# Fitting a minibinder to a SPOR domain-containing protein

How do you grip a surface where greasy and charged side chains sit side by side? This site, on a bacterial SPOR domain-containing protein, sets Trp43, Leu45 and Tyr75 among Arg25, Asp27, Arg47 and Asp77. A binder has to cover the nonpolar groups without leaving buried charges short of partners.

Target sequence: MDFQGTIIKESLSDIGVLKECTILRTDTSPVTEKSATPWLDHWTLHRVKISEDSAERTAGILSKTLDYSHGSAWYADFKNDAWHYIIFKGKIFKVPRKNEEAYREAKAYGLSLGIPEYQLISPKNI

Starting binder, 66 residues in three helices: GKMTLEEILERMKEMVEELKKFGESKNGELLMEHYEELEEIAEANGLDYEVLKKKFFEIKVKELNQ

Predicted structure:
Amino acid sequence: MDFQGTIIKESLSDIGVLKECTILRTDTSPVTEKSATPWLDHWTLHRVKISEDSAERTAGILSKTLDYSHGSAWYADFKNDAWHYIIFKGKIFKVPRKNEEAYREAKAYGLSLGIPEYQLISPKNI
Amino acid sequence: GKMTLEEILERMKEMVEELKKFGESKNGELLMEHYEELEEIAEANGLDYEVLKKKFFEIKVKELNQ
């Protein structure tokens, strides 16, 4: 089954990973204080579809190209009915969709990077 | 579904409250879901999506820059 997710263009040092994806829609959003990216005026959001066959490679590319150079951690994710890839720079979690412990591990890792809890994957988005 | 302007504005305020509660996740997913819903609302009510999105941006910036 194909995966879907959202990629923020400004979270990447290299947008080449978008060639691995089908872009379904693109929108921009103004940055606010809650965004916690003060060097940016806006985020460019791409809704993407990623084939099952390319999912692991795509996660690997995302993991290498997420841009932590401004001292702020990003993450990306995409999911289908069975699996949820949660990707930080240098670390990939492939989570079975109903495994609460695996989701907690990914969240704990994000917290350890200094991502505020309100910016991590919420129960609403699982 | 069909909505009045007042109902649409109330939904936008609810979306901003969701952003306060659940955050502007650093993966962009909640924001993308809100844009998808606004486009559905615009289509169902014969409204211009870009006009609704601009109004939503105004509410978001006002409420989340406190």

All structures and binding outcomes here are computer predictions, not measurements. Each design mutates the reference, meaning the best binder so far, and is compared with it. Residues belong to the binder unless marked as the target's.

## 1. Asn27 and Glu29

Q: What does Asn27→Ile + Glu29→Ile do where the first loop meets helix 2?

A: The design is expected to be a weaker binder. Asn27 normally hydrogen-bonds to target Asp77, while Glu29 engages target Thr6 and Arg47. Isoleucine can make none of these polar bonds, and the model finds no reliable placement.

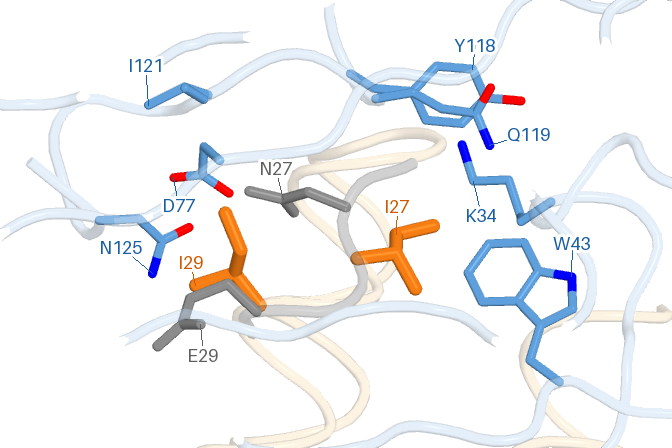
Asn27→Ile + Glu29→Ile laid onto the reference pose near target Trp43, Asp77 and Gln119, with old side chains gray, new ones orange and target residues blue. Each close-up shows one of several predicted models, with close polar atoms joined by dashes; the text goes by what most predictions agree on, which may be fewer bonds.

## 2. Met32 and Glu36

Q: How does helix 2 take Met32→Leu + Glu36→Leu?

A: The calculation rates it about level, so the reference stays. Leu32 keeps most of methionine's contacts, including target Leu45 and Arg47. Leu36 still rests against target Arg25 but gives up the salt bridge to target Arg47, which may be dispensable.

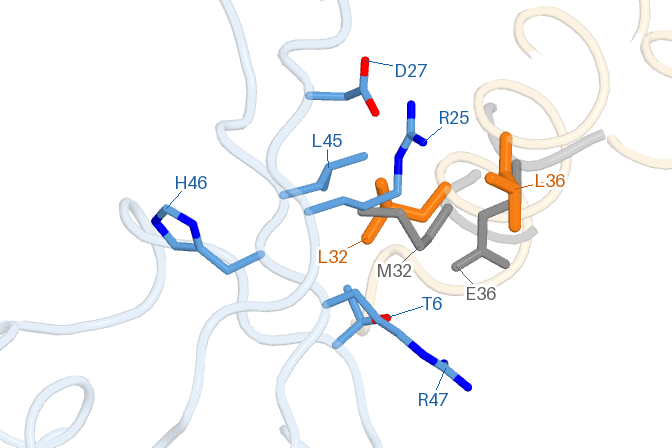
Met32→Leu + Glu36→Leu beside target Arg25, Leu45 and Arg47.

## 3. Asn27 and Glu29

Q: What about Asn27→Phe + Glu29→Lys?

A: Binding is far less likely, by the model, and no dependable pose emerges. Phenylalanine cannot hydrogen-bond to target Asp77, and lysine puts a positive charge where glutamate paired with target Arg47. Either could contribute.

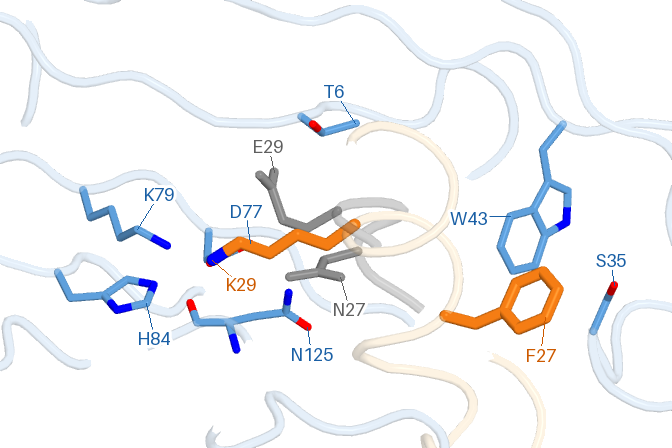
Asn27→Phe + Glu29→Lys laid onto the reference pose near target Thr6, Trp43 and Asp77.

## 4. Glu24 and Asn27

Q: How does the loop respond to Glu24→Thr + Asn27→Trp?

A: Predicted binding is essentially unchanged, and neither mutation is kept. Thr24 loses glutamate's hydrogen bond to target Ser35. Trp27 leaves target Tyr75 and Asp77 for target Lys34, Ser35 and Trp43, so its large ring may compensate by covering the patch Glu24 vacates.

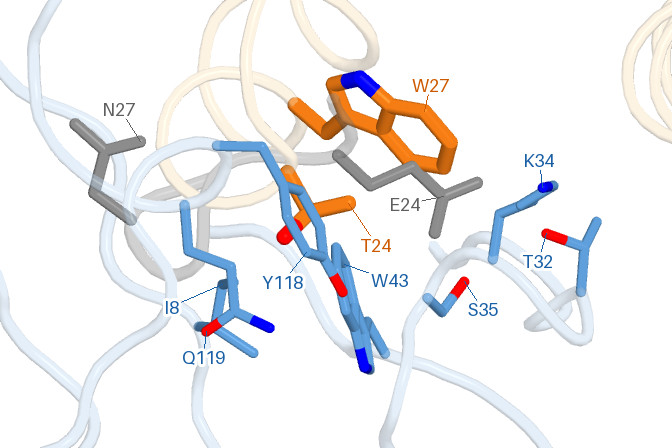
Glu24→Thr + Asn27→Trp with target Lys34, Ser35 and Trp43.

## 5. Lys26 and Glu33

Q: What follows from Lys26→Pro + Glu33→Asp, in the loop and helix 2?

A: The calculation has no real preference, and the reference stands. Proline drops lysine's hydrogen bonds to target Ser72 and Gln119 but still nestles against target Trp74 and Tyr75. Asp33 forms a salt bridge with target Arg47, which Glu33 only grazes.

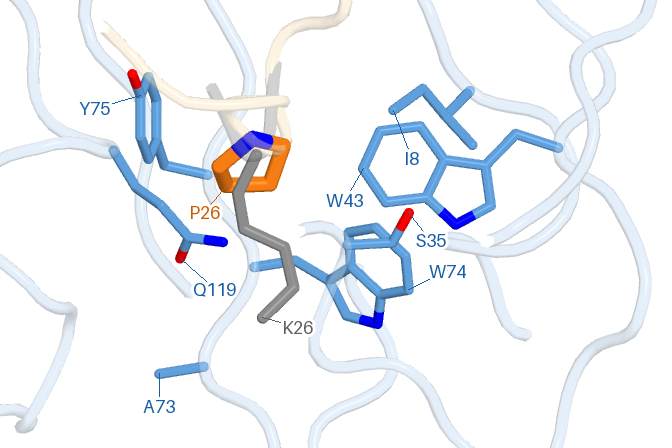
Lys26→Pro beside target Trp74, Tyr75 and Gln119.

## 6. Phe22, Asn27 and Lys60

Q: How does Phe22→Tyr + Asn27→Arg + Lys60→Ala fare, spanning helix 1, the loop and helix 3?

A: It is inferior by the score, with no trustworthy pose. Alanine cannot reproduce Lys60's hydrogen bonds to target Ser29 and the target Pro30 backbone. The other mutations add a hydroxyl to a ring lying against target Ser122 and Lys124, and lengthen the partner of target Asp77. Their effects cannot be separated.

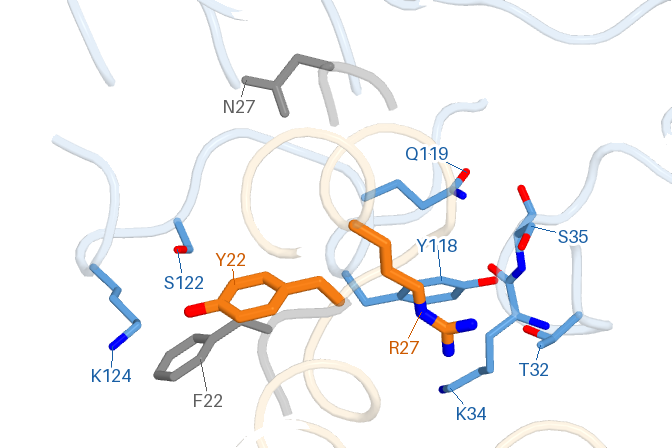
Asn27→Arg + Phe22→Tyr laid onto the reference pose near target Tyr118, Gln119 and Lys124.

## 7. Lys20 and Gly28

Q: What happens with Lys20→Pro in helix 1 + Gly28→Lys in the loop?

A: The complex is predicted to be about as stable as before, so neither carries forward. Position 20 hardly engages the target either way. Lys28 reaches target Thr6 and Ile8 and pairs with target Asp77, but the binder shifts and Glu24 loses hydrogen bonds to target Ser35 and Gln119, perhaps cancelling the gain.

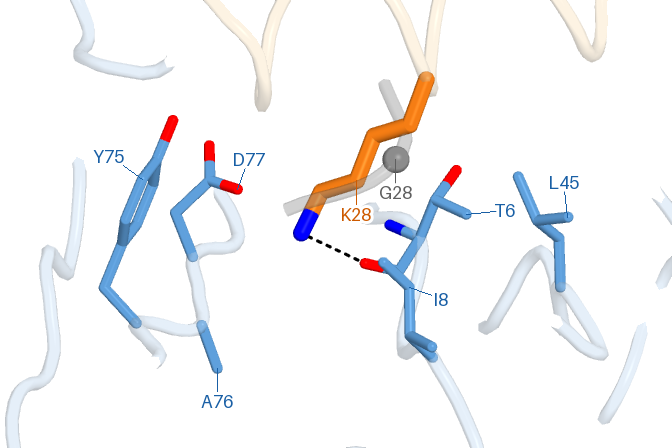
Gly28→Lys with target Thr6, Ile8 and Asp77.

## 8. Leu31, Met32 and Tyr49

Q: What does Leu31→Tyr + Met32→Arg + Tyr49→Leu do to helices 2 and 3?

A: The calculation strongly disfavors it and cannot settle on a pose. Leu31 and Met32 normally cover target Leu45, and arginine brings a positive charge close to target Arg47. Leu49 also lacks the hydroxyl that bonds to target Arg25 and Asp27, so several causes are plausible.

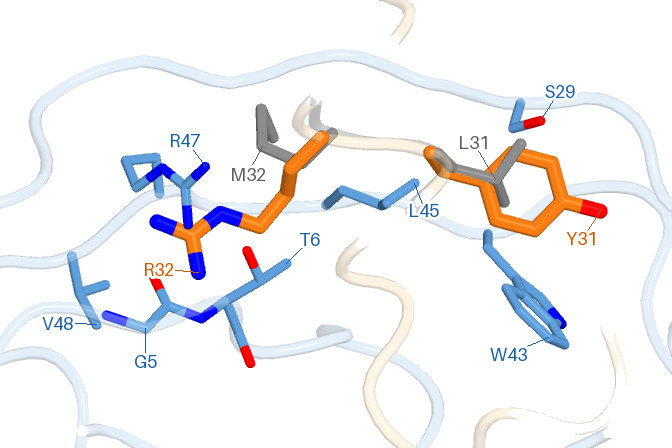
Met32→Arg + Leu31→Tyr laid onto the reference pose near target Trp43, Leu45 and Arg47.

## 9. Met12, Ser25 and Glu29

Q: What comes of Met12→Ile + Ser25→Pro + Glu29→Ser, in and around the loop?

A: This design is expected to be a much stronger binder and becomes the reference. Position 12, in helix 1, has no lasting target contact before or after. Pro25 sits against target Gln119 as serine does, and Ser29 gives up glutamate's bonds to target Thr6 and Arg47.

Nearby, Phe22 now meets target Tyr118 and Gln119, and Lys20 gains a backbone hydrogen bond with target Lys34. Proline may stiffen the loop in a useful shape, though no mutation is tested alone. Losing Glu29's bonds probably cannot, by itself, explain designs 1 and 3.

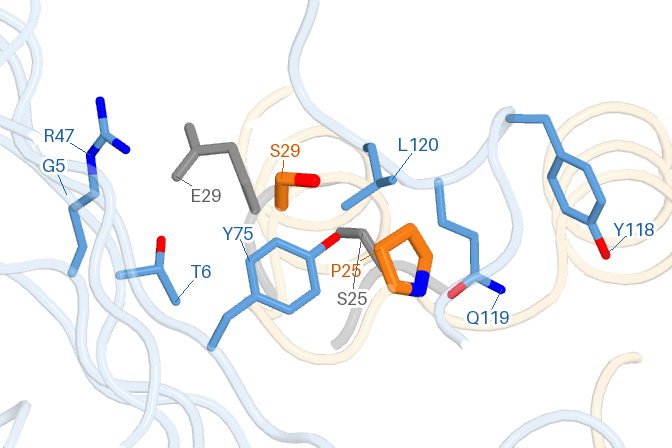
Ser25→Pro + Glu29→Ser with target Thr6, Arg47 and Gln119.

## 10. Phe22, Lys60 and Leu64

Q: How does Phe22→Met + Lys60→Glu + Leu64→Tyr compare?

A: It is predicted to destabilize the complex greatly. Met22 stays on target Tyr118, but in helix 3, Glu60 loses lysine's hydrogen bonds to target Ser29 and Pro30. Tyr64 trades target Thr32 and Lys34 for target Glu33. A loosened helix 3 is a reasonable suspect.

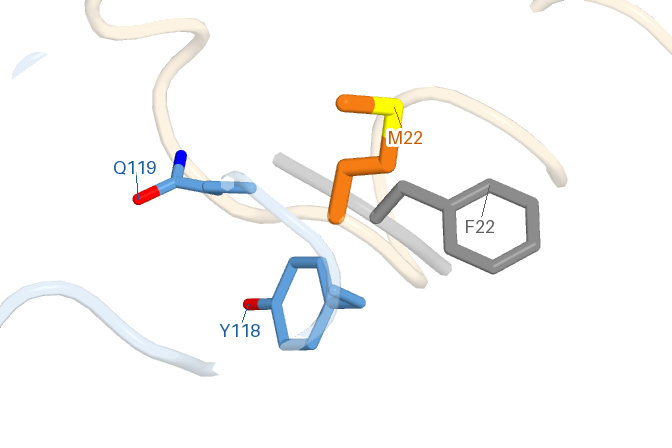
Phe22→Met beside target Tyr118 and Gln119.

## 11. Phe22, Val61 and Leu64

Q: And Phe22→Thr + Val61→Leu + Leu64→Lys?

A: By the score, it is far inferior. Small Thr22 only brushes target Tyr118, Leu61 loses valine's hold on target Pro30, and Lys64 scarcely reaches target Thr32. Nonpolar packing thins at both ends of the interface, which likely accounts for the drop.

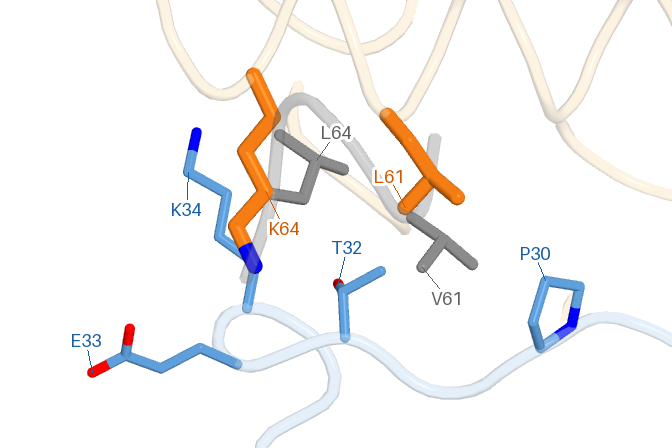
Leu64→Lys + Val61→Leu near target Pro30, Thr32 and Lys34.

## 12. Pro25, Tyr49 and Leu64

Q: What is the effect of Pro25→Ala + Tyr49→His + Leu64→Ile?

A: A much weaker binder is expected, and its placement is uncertain. Alanine frees the loop backbone beside target Gln119, histidine may be too short to bridge target Arg25 and Asp27, and isoleucine reshapes the side chain facing target Thr32 and Lys34. Any of these might matter.

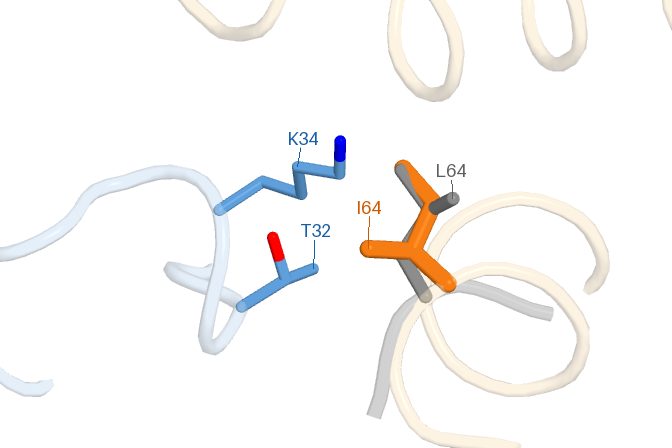
Leu64→Ile with target Thr32 and Lys34.

## 13. Leu31, Tyr49 and Val61

Q: Where does Leu31→Phe + Tyr49→Gln + Val61→Pro lead?

A: The model makes it less likely to bind. Phe31 keeps target Trp43 and Leu45 and adds target Ser29 and Val31, while Pro61 still touches target Pro30. Gln49, however, loses tyrosine's bonds to target Arg25 and Asp27. That loss, or proline straining helix 3, may outweigh the extra packing.

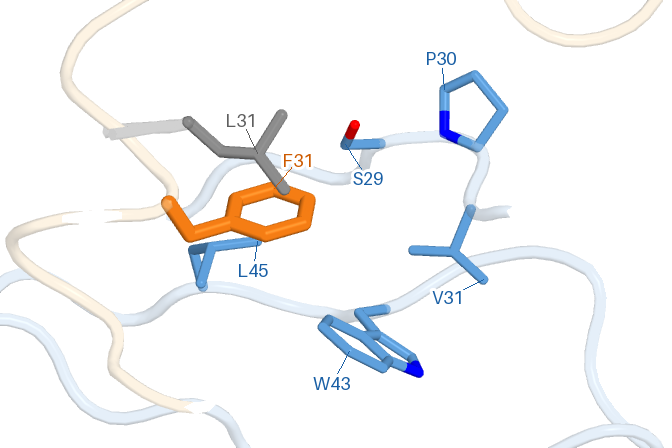
Leu31→Phe among target Val31, Trp43 and Leu45.

## 14. Asn27 and Gln66

Q: What does shortening two side chains, Asn27→Ala + Gln66→Asn, do?

A: It is heavily disfavored by the calculation, which yields no convincing pose. Terminal Gln66 only skims target Glu33, so the likelier cause is position 27. Alanine has neither asparagine's hydrogen bond to target Asp77 nor the bulk that lets tryptophan find other contacts in design 4.

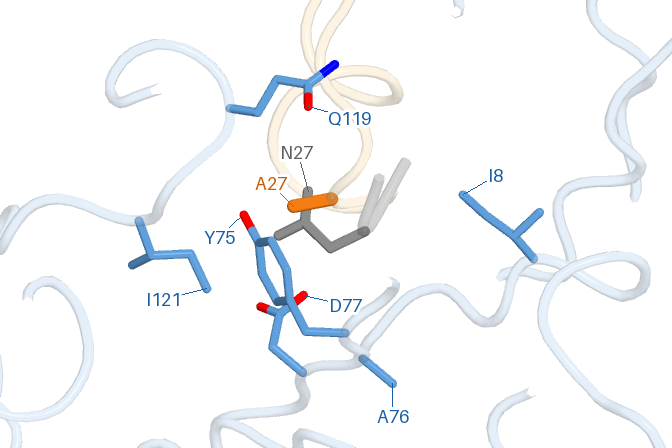
Asn27→Ala near target Tyr75 and Asp77.

## 15. Lys26 and Lys53

Q: How about Lys26→Arg in the loop + Lys53→Leu in helix 3?

A: The pair is predicted to destabilize the complex. Arg26 retains much of lysine's setting, including target Trp43, Trp74 and Tyr75. Leu53 forfeits the salt bridge to target Asp27, the more obvious loss, although Phe22's backbone bond to target Gln119 also disappears.

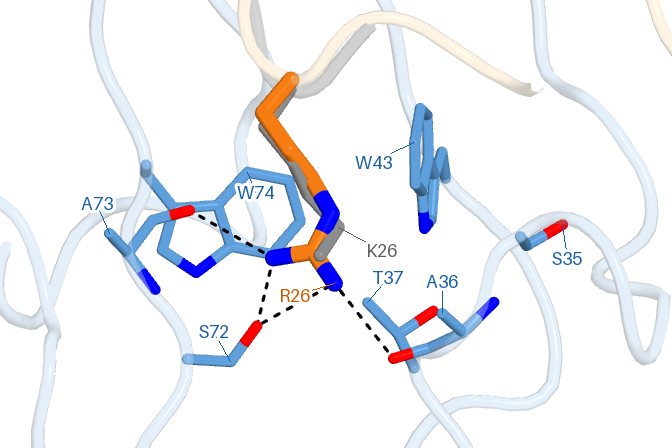
Lys26→Arg with target Trp43, Ser72 and Trp74.

## 16. Lys26 and Glu36

Q: What does Lys26→Pro + Glu36→Lys bring?

A: It is superior by the score and becomes the reference. Pro26 exchanges lysine's hydrogen bonds for a compact fit against target Trp74, Tyr75, Ile115 and Gln119. Lys36 replaces a salt bridge to target Arg47 with two positive charges close together, so its contacts don't explain the gain. The same proline is part of a neutral change in design 5; it may work differently beside Pro25, but that remains an inference.

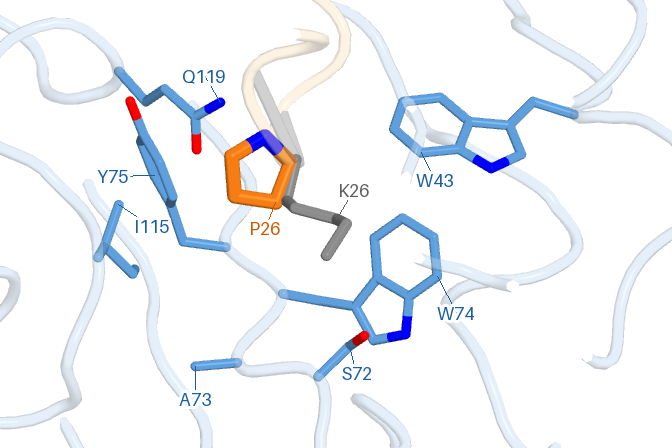
Lys26→Pro against target Trp74, Tyr75, Ile115 and Gln119.

## The resulting binder

Design 16 is the best overall, with a confidently modelled interface and far better predicted binding than the start. It carries Met12→Ile + Ser25→Pro + Lys26→Pro + Glu29→Ser + Glu36→Lys.

Final sequence: GKMTLEEILERIKEMVEELKKFGEPPNGSLLMEHYKELEEIAEANGLDYEVLKKKFFEIKVKELNQ

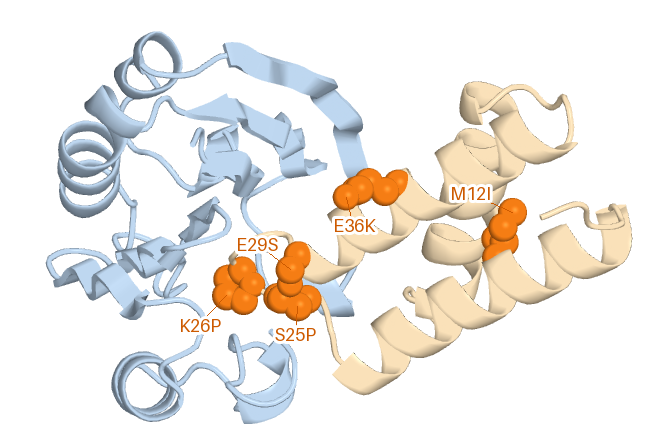
The final complex, target pale blue and binder pale orange, with side chains that differ from the start as orange spheres.

## What this target wants

The predictions favor a compact, probably stiff loop, with Pro25 and Pro26 against target Trp74, Tyr75 and Gln119, and Asn27 bonding to target Asp77. They favor nonpolar cover from Phe22 on target Tyr118, Leu31 and Met32 on target Leu45, and Val61 and Leu64 along target Pro30 to Lys34. The preferred polar anchors are Tyr49 and Lys53 at target Asp27, and Lys60 at target Ser29. Tyr35 and Phe57 also line this strand but are never varied.

Salt bridges from positions 29 and 36 to target Arg47 appear optional. The calculations discourage shrinking Asn27, stripping helix 3 of its polar anchors, and putting charge at positions 32 or 64. Because every design combines mutations, these preferences describe patterns more securely than individual residues.